# Minibinder design review: a nuclease associated modular domain-containing protein

The target was a nuclease associated modular domain-containing protein from metagenomes.

Target sequence: MGKRLTPAQRERLPKSDFACPARALGAGSYPINDPARVASAKAYYRRKDTKKCKGGKLRICRRAKKFGMLKKDYPGSAGWRKWCK

Starting binder: SEKKEQQPLLRLARRLAKLSKDKPLSRKEYLKHVAVFVRAMDAQDGGGLTAADIAVVVKDVANMVMALAKKYGIPLRVSDD

All structures and binding outcomes here came from computed predictions of the interface, not from measurements.

## 1. R11K

Arg11, in the binder's first helix, rested against target Met1. Replacing it with lysine was predicted to be harmless, and the starting design remained the incumbent. Lys11 made no lasting contact with the target, so the packing on Met1 was probably dispensable.

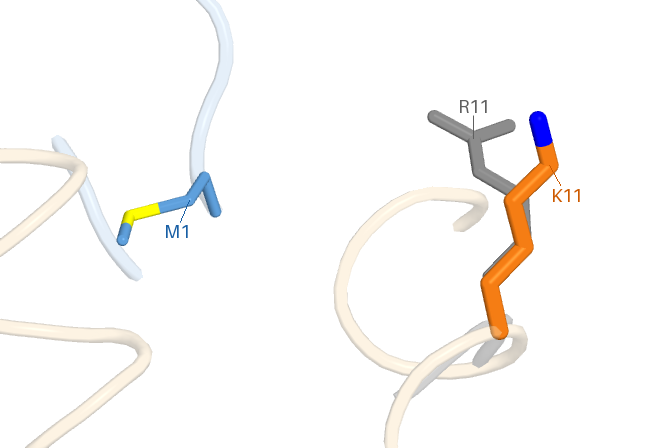
R11K near target Met1, with the old side chain in gray, the new one in orange and target residues in blue. These views use one predicted model apiece and draw its polar contacts as dashes; a bond that most other predictions lack is treated as absent in the text.

## 2. M64Y

Met64, in the binder's third helix, lay against target Pro35, Met69 and Tyr74. With tyrosine there, the modelled interface improved, and this candidate became the incumbent.

Tyr64 kept those neighbours, added packing on target Phe67 and hydrogen-bonded to that residue's backbone. The backbones of binder Tyr64 and Asp60 also formed hydrogen bonds with target Tyr74. The ring probably filled this largely nonpolar site more fully than methionine, while offering a hydroxyl to an exposed backbone group.

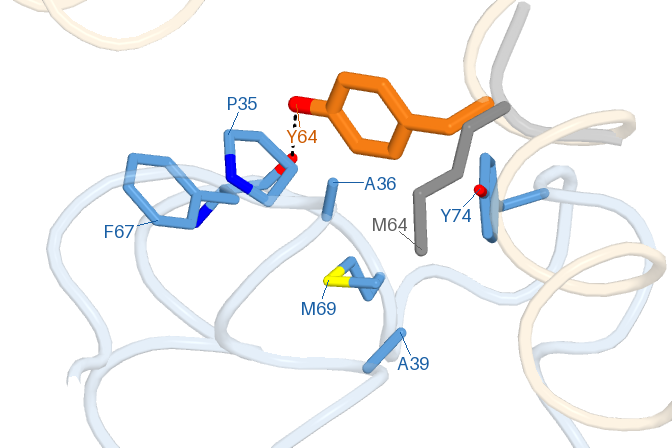
M64Y among target Pro35, Phe67, Met69 and Tyr74.

## 3. M41F

Met41, in the binder's second helix, packed against target Ala36 and Arg37. Phenylalanine was expected to reduce affinity and was not kept. Phe41 retained both contacts and reached target Lys3 and Ser40, while binder Asp45 paired with target Arg10. These additions did not explain the decline, though a rigid ring may have fitted less comfortably than flexible methionine.

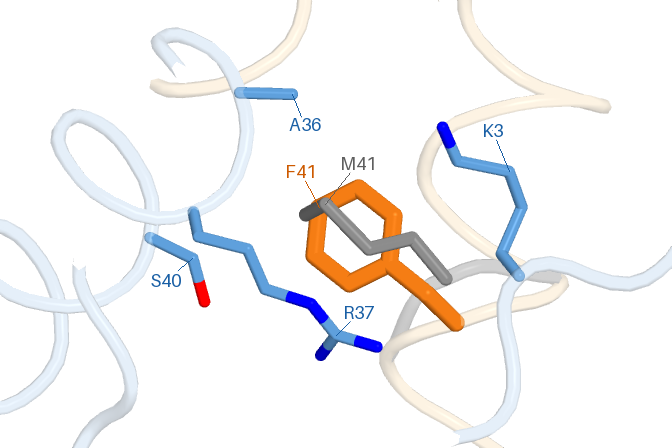
M41F beside target Lys3, Ala36, Arg37 and Ser40.

## 4. D45E

Asp45, in the binder's second helix, formed a salt bridge with target Arg37 in the incumbent. Lengthening it to glutamate left predicted affinity about the same, so Asp45 stayed. Glu45 bridged to both Arg10 and Arg37 of the target and packed on its Pro31. Either acid apparently suited this basic patch, and the extra reach brought no clear benefit.

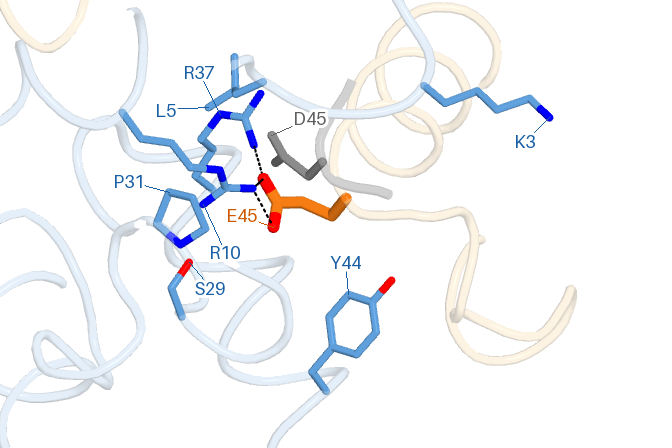
D45E with target Arg10, Pro31 and Arg37.

## 5. Y64E

This mutation put glutamate in place of binder Tyr64, which sat among target Pro35, Phe67, Met69 and Tyr74. The modelled interface deteriorated sharply, and Tyr64 was retained. The candidate could not be placed reliably on the target, so its contacts were unknown. Losing the ring and bringing a charge into a nonpolar site was the likely cause.

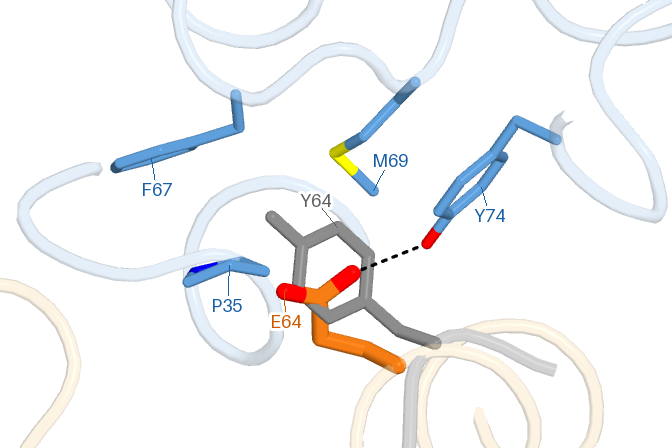
Y64E at the site formed by target Pro35, Phe67, Met69 and Tyr74.

## 6. L9F

Leu9, in the binder's first helix, touched target Pro35 and Ala36. Phenylalanine was predicted to be neither helpful nor harmful, and the incumbent stood. Phe9 kept both contacts and added target Asp34. Elsewhere, binder Glu5 lost a salt bridge to target Lys66, and binder Asp42 lost a hydrogen bond to target Tyr44. The position seemed to accept either hydrophobic side chain.

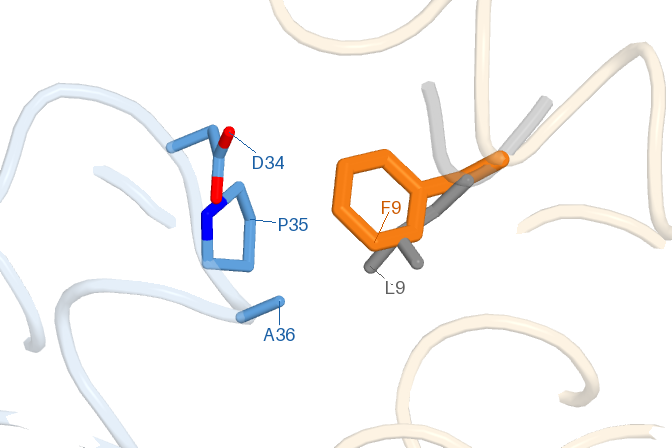
L9F against target Asp34, Pro35 and Ala36.

## 7. A40L and V57A

Binder Ala40, in the second helix, had no consistent target contact, whereas Val57, in the third, packed on target Ala39 and Ser40. Changing them to leucine and alanine, respectively, was expected to reduce affinity greatly. Neither mutation was kept.

Leu40 only grazed target Arg4, and Ala57 made faint contact with target Ala39, Ser40 and Ala43. Shrinking position 57 plausibly loosened the packing against the target helix, but the added bulk at position 40 could also have been responsible.

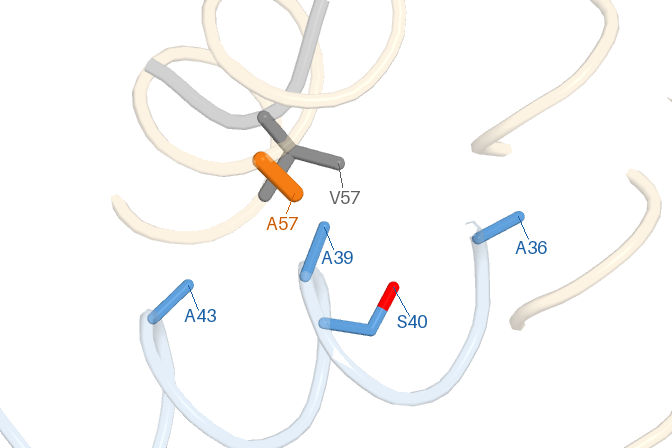
V57A facing target Ala36, Ala39, Ser40 and Ala43.

## 8. A43E

Binder Ala43, in the second helix, just brushed target Arg4. Glutamate made no appreciable difference to the modelled interface and was not adopted. Glu43 found no stable partner on the target, which suggested that an acid gained little merely by being near a basic stretch.

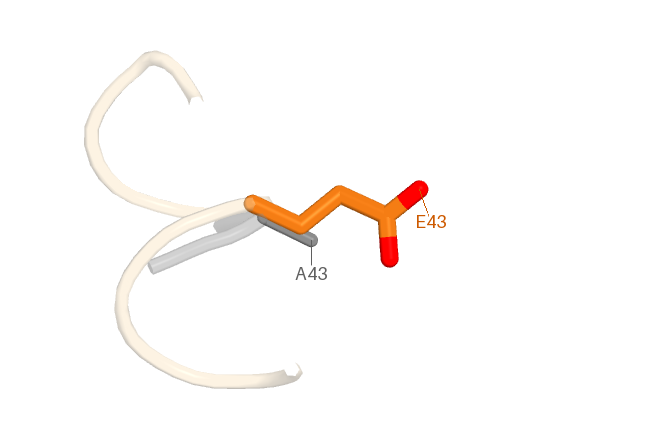
A43E, with no target residue close enough to be drawn.

## 9. N63D

Asn63, in the binder's third helix, rested on target Pro75. The mutation to aspartate was predicted to be harmless, and the incumbent was unchanged. Asp63 packed on target Tyr74 and Pro75 without forming a salt bridge. The similar shapes of the two side chains probably mattered more here than their charges.

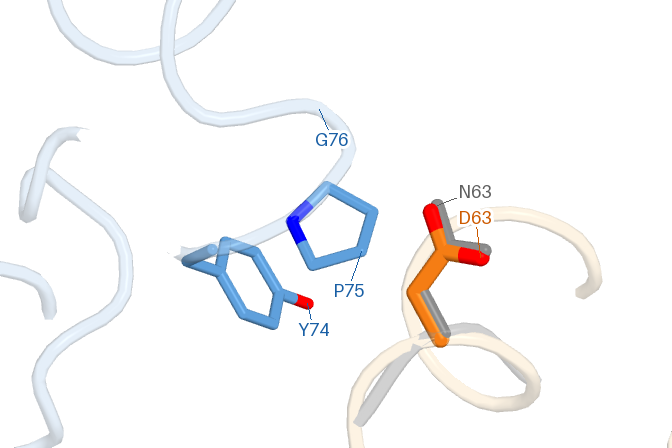
N63D beside target Tyr74, Pro75 and Gly76.

## 10. G48L and V57L

Gly48, in the loop between the binder's second and third helices, made backbone hydrogen bonds to target Tyr44 and Arg47. Binder Val57 lay against target Ala39 and Ser40. With leucine at both positions, the modelled interface deteriorated, and the candidate was set aside.

Leu48 packed on Tyr44 but lost the backbone hydrogen bonds, while Leu57 kept the same neighbours as valine. Glycine may have allowed a loop shape that leucine could not adopt, although the change at position 57 could not be ruled out.

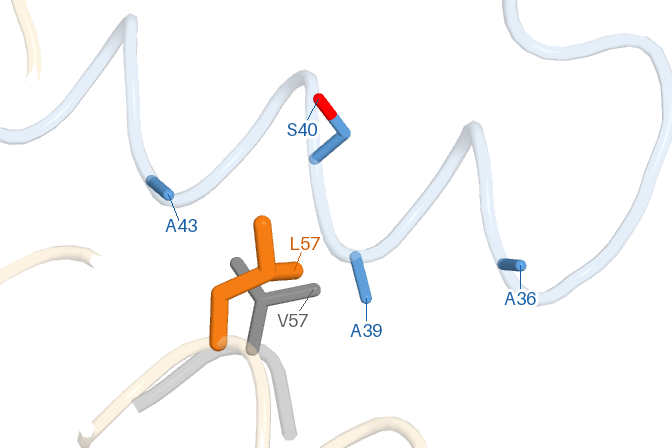
V57L opposite target Ala36, Ala39, Ser40 and Ala43.

## 11. Q44K and A67Y

Binder Gln44, in the second helix, packed on target Lys3 and Arg4 and hydrogen-bonded to Arg37. Binder Ala67, in the third helix, touched target Tyr74. Lysine at 44 and tyrosine at 67 were together expected to enhance affinity, and both were carried forward in the new incumbent.

Lys44 gave up glutamine's contacts and settled against target Leu5, while Tyr67 still packed on target Tyr74. A ring could cover more of that tyrosine than a methyl group, and lysine's long aliphatic stem could suit a leucine neighbour. Neither mutation was tested alone, so the gain belonged to the pair.

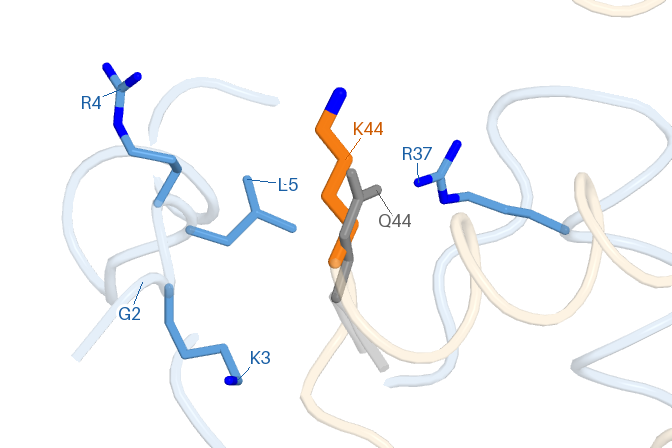
Q44K near target Lys3, Arg4, Leu5 and Arg37.

## 12. K44R

Binder Lys44, which leaned on target Leu5, was changed to arginine. Predicted affinity hardly moved, and lysine stayed. Arg44 packed on target Arg4 instead, implying that the particular contact with Leu5 was not essential.

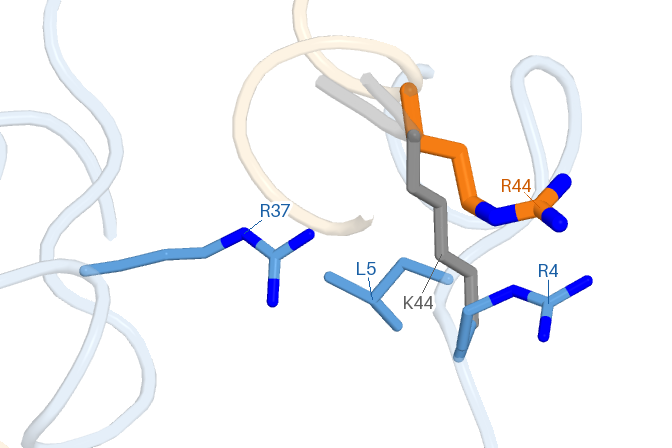
K44R with target Arg4, Leu5 and Arg37.

## 13. E5D

Glu5, in the loop before the binder's first helix, made only glancing contact with target Asn33, Asp34, Pro35 and Phe67. Shortening it to aspartate was predicted to be harmless but did not displace the incumbent. Asp5 packed on target Phe67. This loosely engaged position seemed indifferent to the length of its acid.

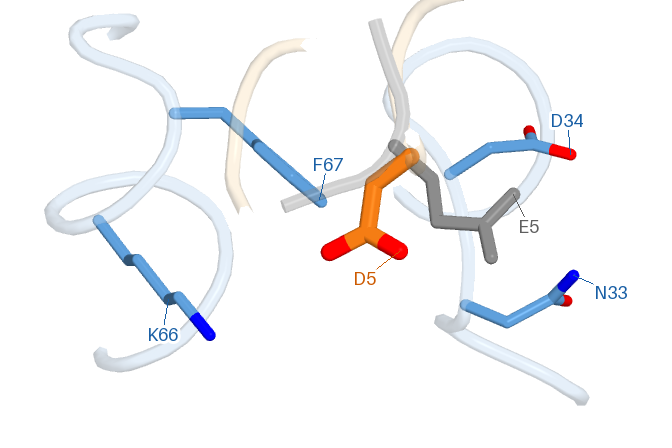
E5D near target Asn33, Asp34, Lys66 and Phe67.

## 14. Y67F

This candidate removed the hydroxyl from binder Tyr67, which packed on target Tyr74. The modelled interface was essentially unchanged, so tyrosine remained. The new phenylalanine kept the Tyr74 contact and also touched target Asp73. Whatever position 67 contributed apparently did not depend on the hydroxyl.

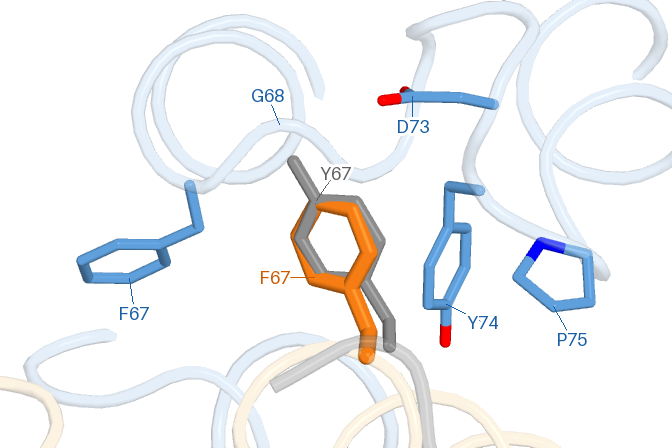
Binder Y67F beside target Asp73, Tyr74 and Pro75.

## 15. M41R and L49A

Binder Met41 lay on target Ala36 and Arg37. Leu49, in the loop before the binder's third helix, packed on target Tyr44 and hydrogen-bonded to it through the backbone. Arginine at 41 with alanine at 49 was predicted to be very harmful, and both mutations were dropped.

Arg41 formed a salt bridge with target Asp34, but it lost the Ala36 contact and placed its positive charge next to Arg37. Ala49 still touched Tyr44, without the hydrogen bond. Charge repulsion and a weaker loop contact were both plausible causes, and this candidate could not separate them.

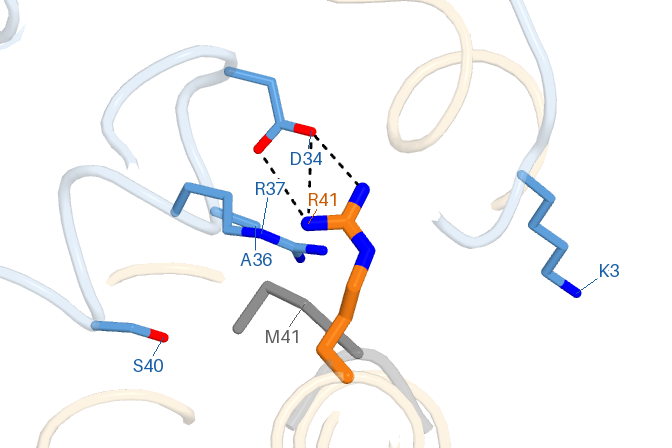
M41R among target Asp34, Ala36 and Arg37.

## 16. D45E and L49H

Here glutamate replaced binder Asp45, the salt-bridge partner of target Arg37, and histidine replaced binder Leu49, which packed on and hydrogen-bonded to target Tyr44. The combination was expected to reduce affinity and was not taken further.

Glu45 again paired with target Arg10 and Arg37. His49 packed on Tyr44 but lacked the backbone hydrogen bond, and binder Gly48 lost its bond to target Arg47. Because D45E alone had been neutral in an earlier incumbent, disturbance of the loop by histidine was the likelier cause.

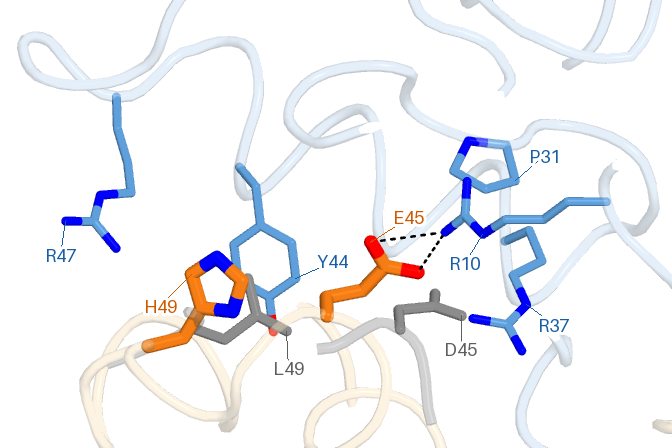
D45E and L49H with target Arg10, Arg37, Tyr44 and Arg47, the old binder laid onto the new pose.

## 17. V61F

Val61, in the binder's third helix, sat against target Ala36. With phenylalanine in its place, the modelled interface deteriorated severely, and valine was kept. No dependable binding pose emerged. A close approach to the target's small alanine may have left no room for a ring.

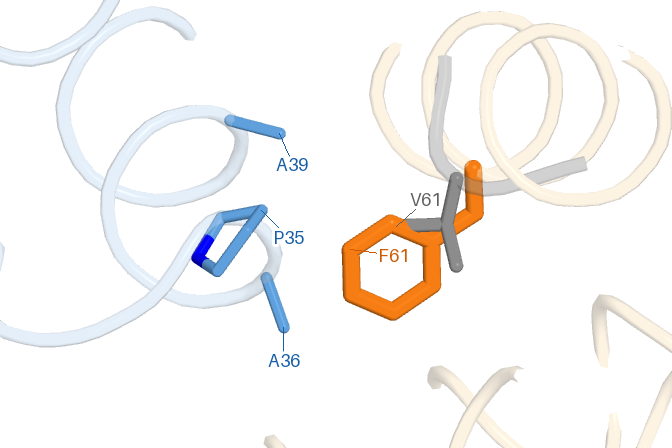
V61F facing target Pro35, Ala36 and Ala39.

## 18. D45N and L49P

Binder Asp45, paired with target Arg37, became asparagine, and binder Leu49, held against target Tyr44, became proline. The candidate was predicted to be harmful, leaving the incumbent in place.

Neutral Asn45 lost the salt bridge and only skimmed Tyr44. Pro49 packed on Tyr44 without the backbone hydrogen bond, and binder Lys44 left target Leu5. Either the missing charge or proline's constraint on the loop could have accounted for the decline.

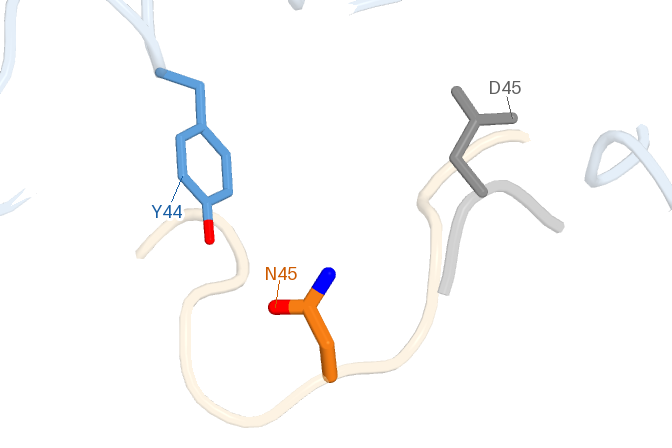
D45N near target Tyr44, with the old binder laid onto the new pose.

## 19. V61T

Threonine replaced binder Val61 opposite target Ala36, exchanging a methyl group for a hydroxyl. The mutation was expected to reduce affinity drastically and was rejected. As with phenylalanine, no trustworthy pose was obtained. Since threonine is close to valine in shape, the position probably needed nonpolar character as well as compact size, whether for the interface or for the binder's own fold.

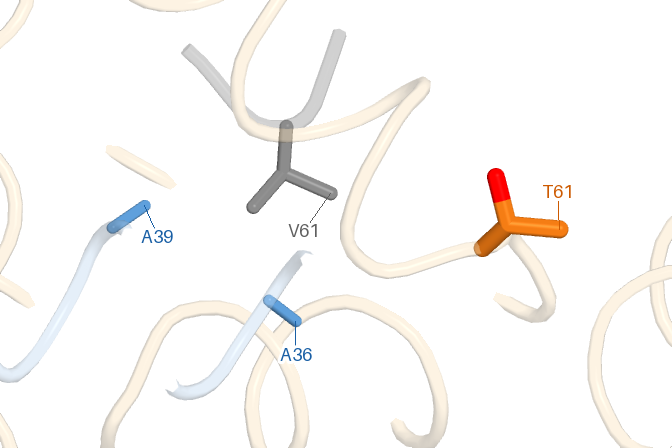
V61T with target Ala36 and Ala39, the variant laid onto the earlier design's pose.

## The final design

The best design was candidate 11, carrying Q44K, M64Y and A67Y. Its interface was modelled with confidence, and its predicted binding was far better than that of the starting binder.

Final binder: SEKKEQQPLLRLARRLAKLSKDKPLSRKEYLKHVAVFVRAMDAKDGGGLTAADIAVVVKDVANYVMYLAKKYGIPLRVSDD

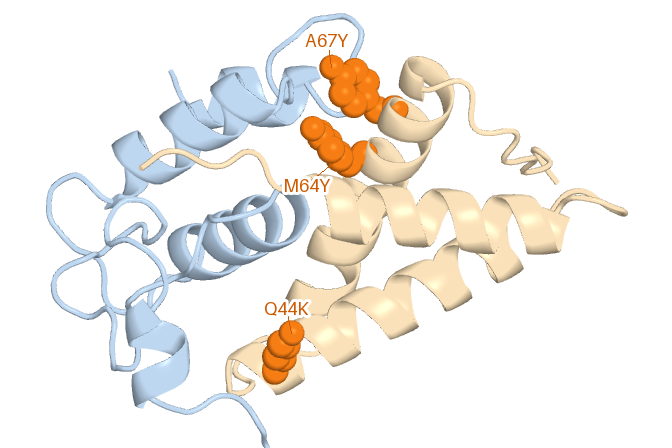
The final complex, with the target in pale blue, the binder in pale orange and the side chains that differ from the start as orange spheres.

## What the predictions favored

The predictions favored a nonpolar centre on the binder's third helix. Tyrosine at 64, among target Pro35, Phe67, Met69 and Tyr74, was the only mutation predicted to be helpful on its own. Valine at 61 suited target Ala36. Valine was also the safest choice at 57, against target Ala39, although its replacements were tested only in pairs. Binder Asp60 and Asp53 hydrogen-bonded to target Trp80 and formed a salt bridge with target Arg47, respectively, but were never varied.

On the second helix, the models favored methionine at 41 and accepted either acid at 45, facing target Arg37. In the following loop, they favored keeping Gly48 and Leu49 with their backbone hydrogen bonds to target Tyr44, again on evidence from paired mutations. Lysine at 44 and tyrosine at 67 were favored together, with arginine and phenylalanine as respective alternatives. Binder positions 5, 9, 11, 43 and 63 tolerated the substitutions tried.

The predictions argued against an acid at 64, a bulky or polar residue at 61 and a ring at 41. Less certainly, they disfavored a positive charge at 41, the loss of the acid at 45 and changes that disrupted the loop's hydrogen bonds.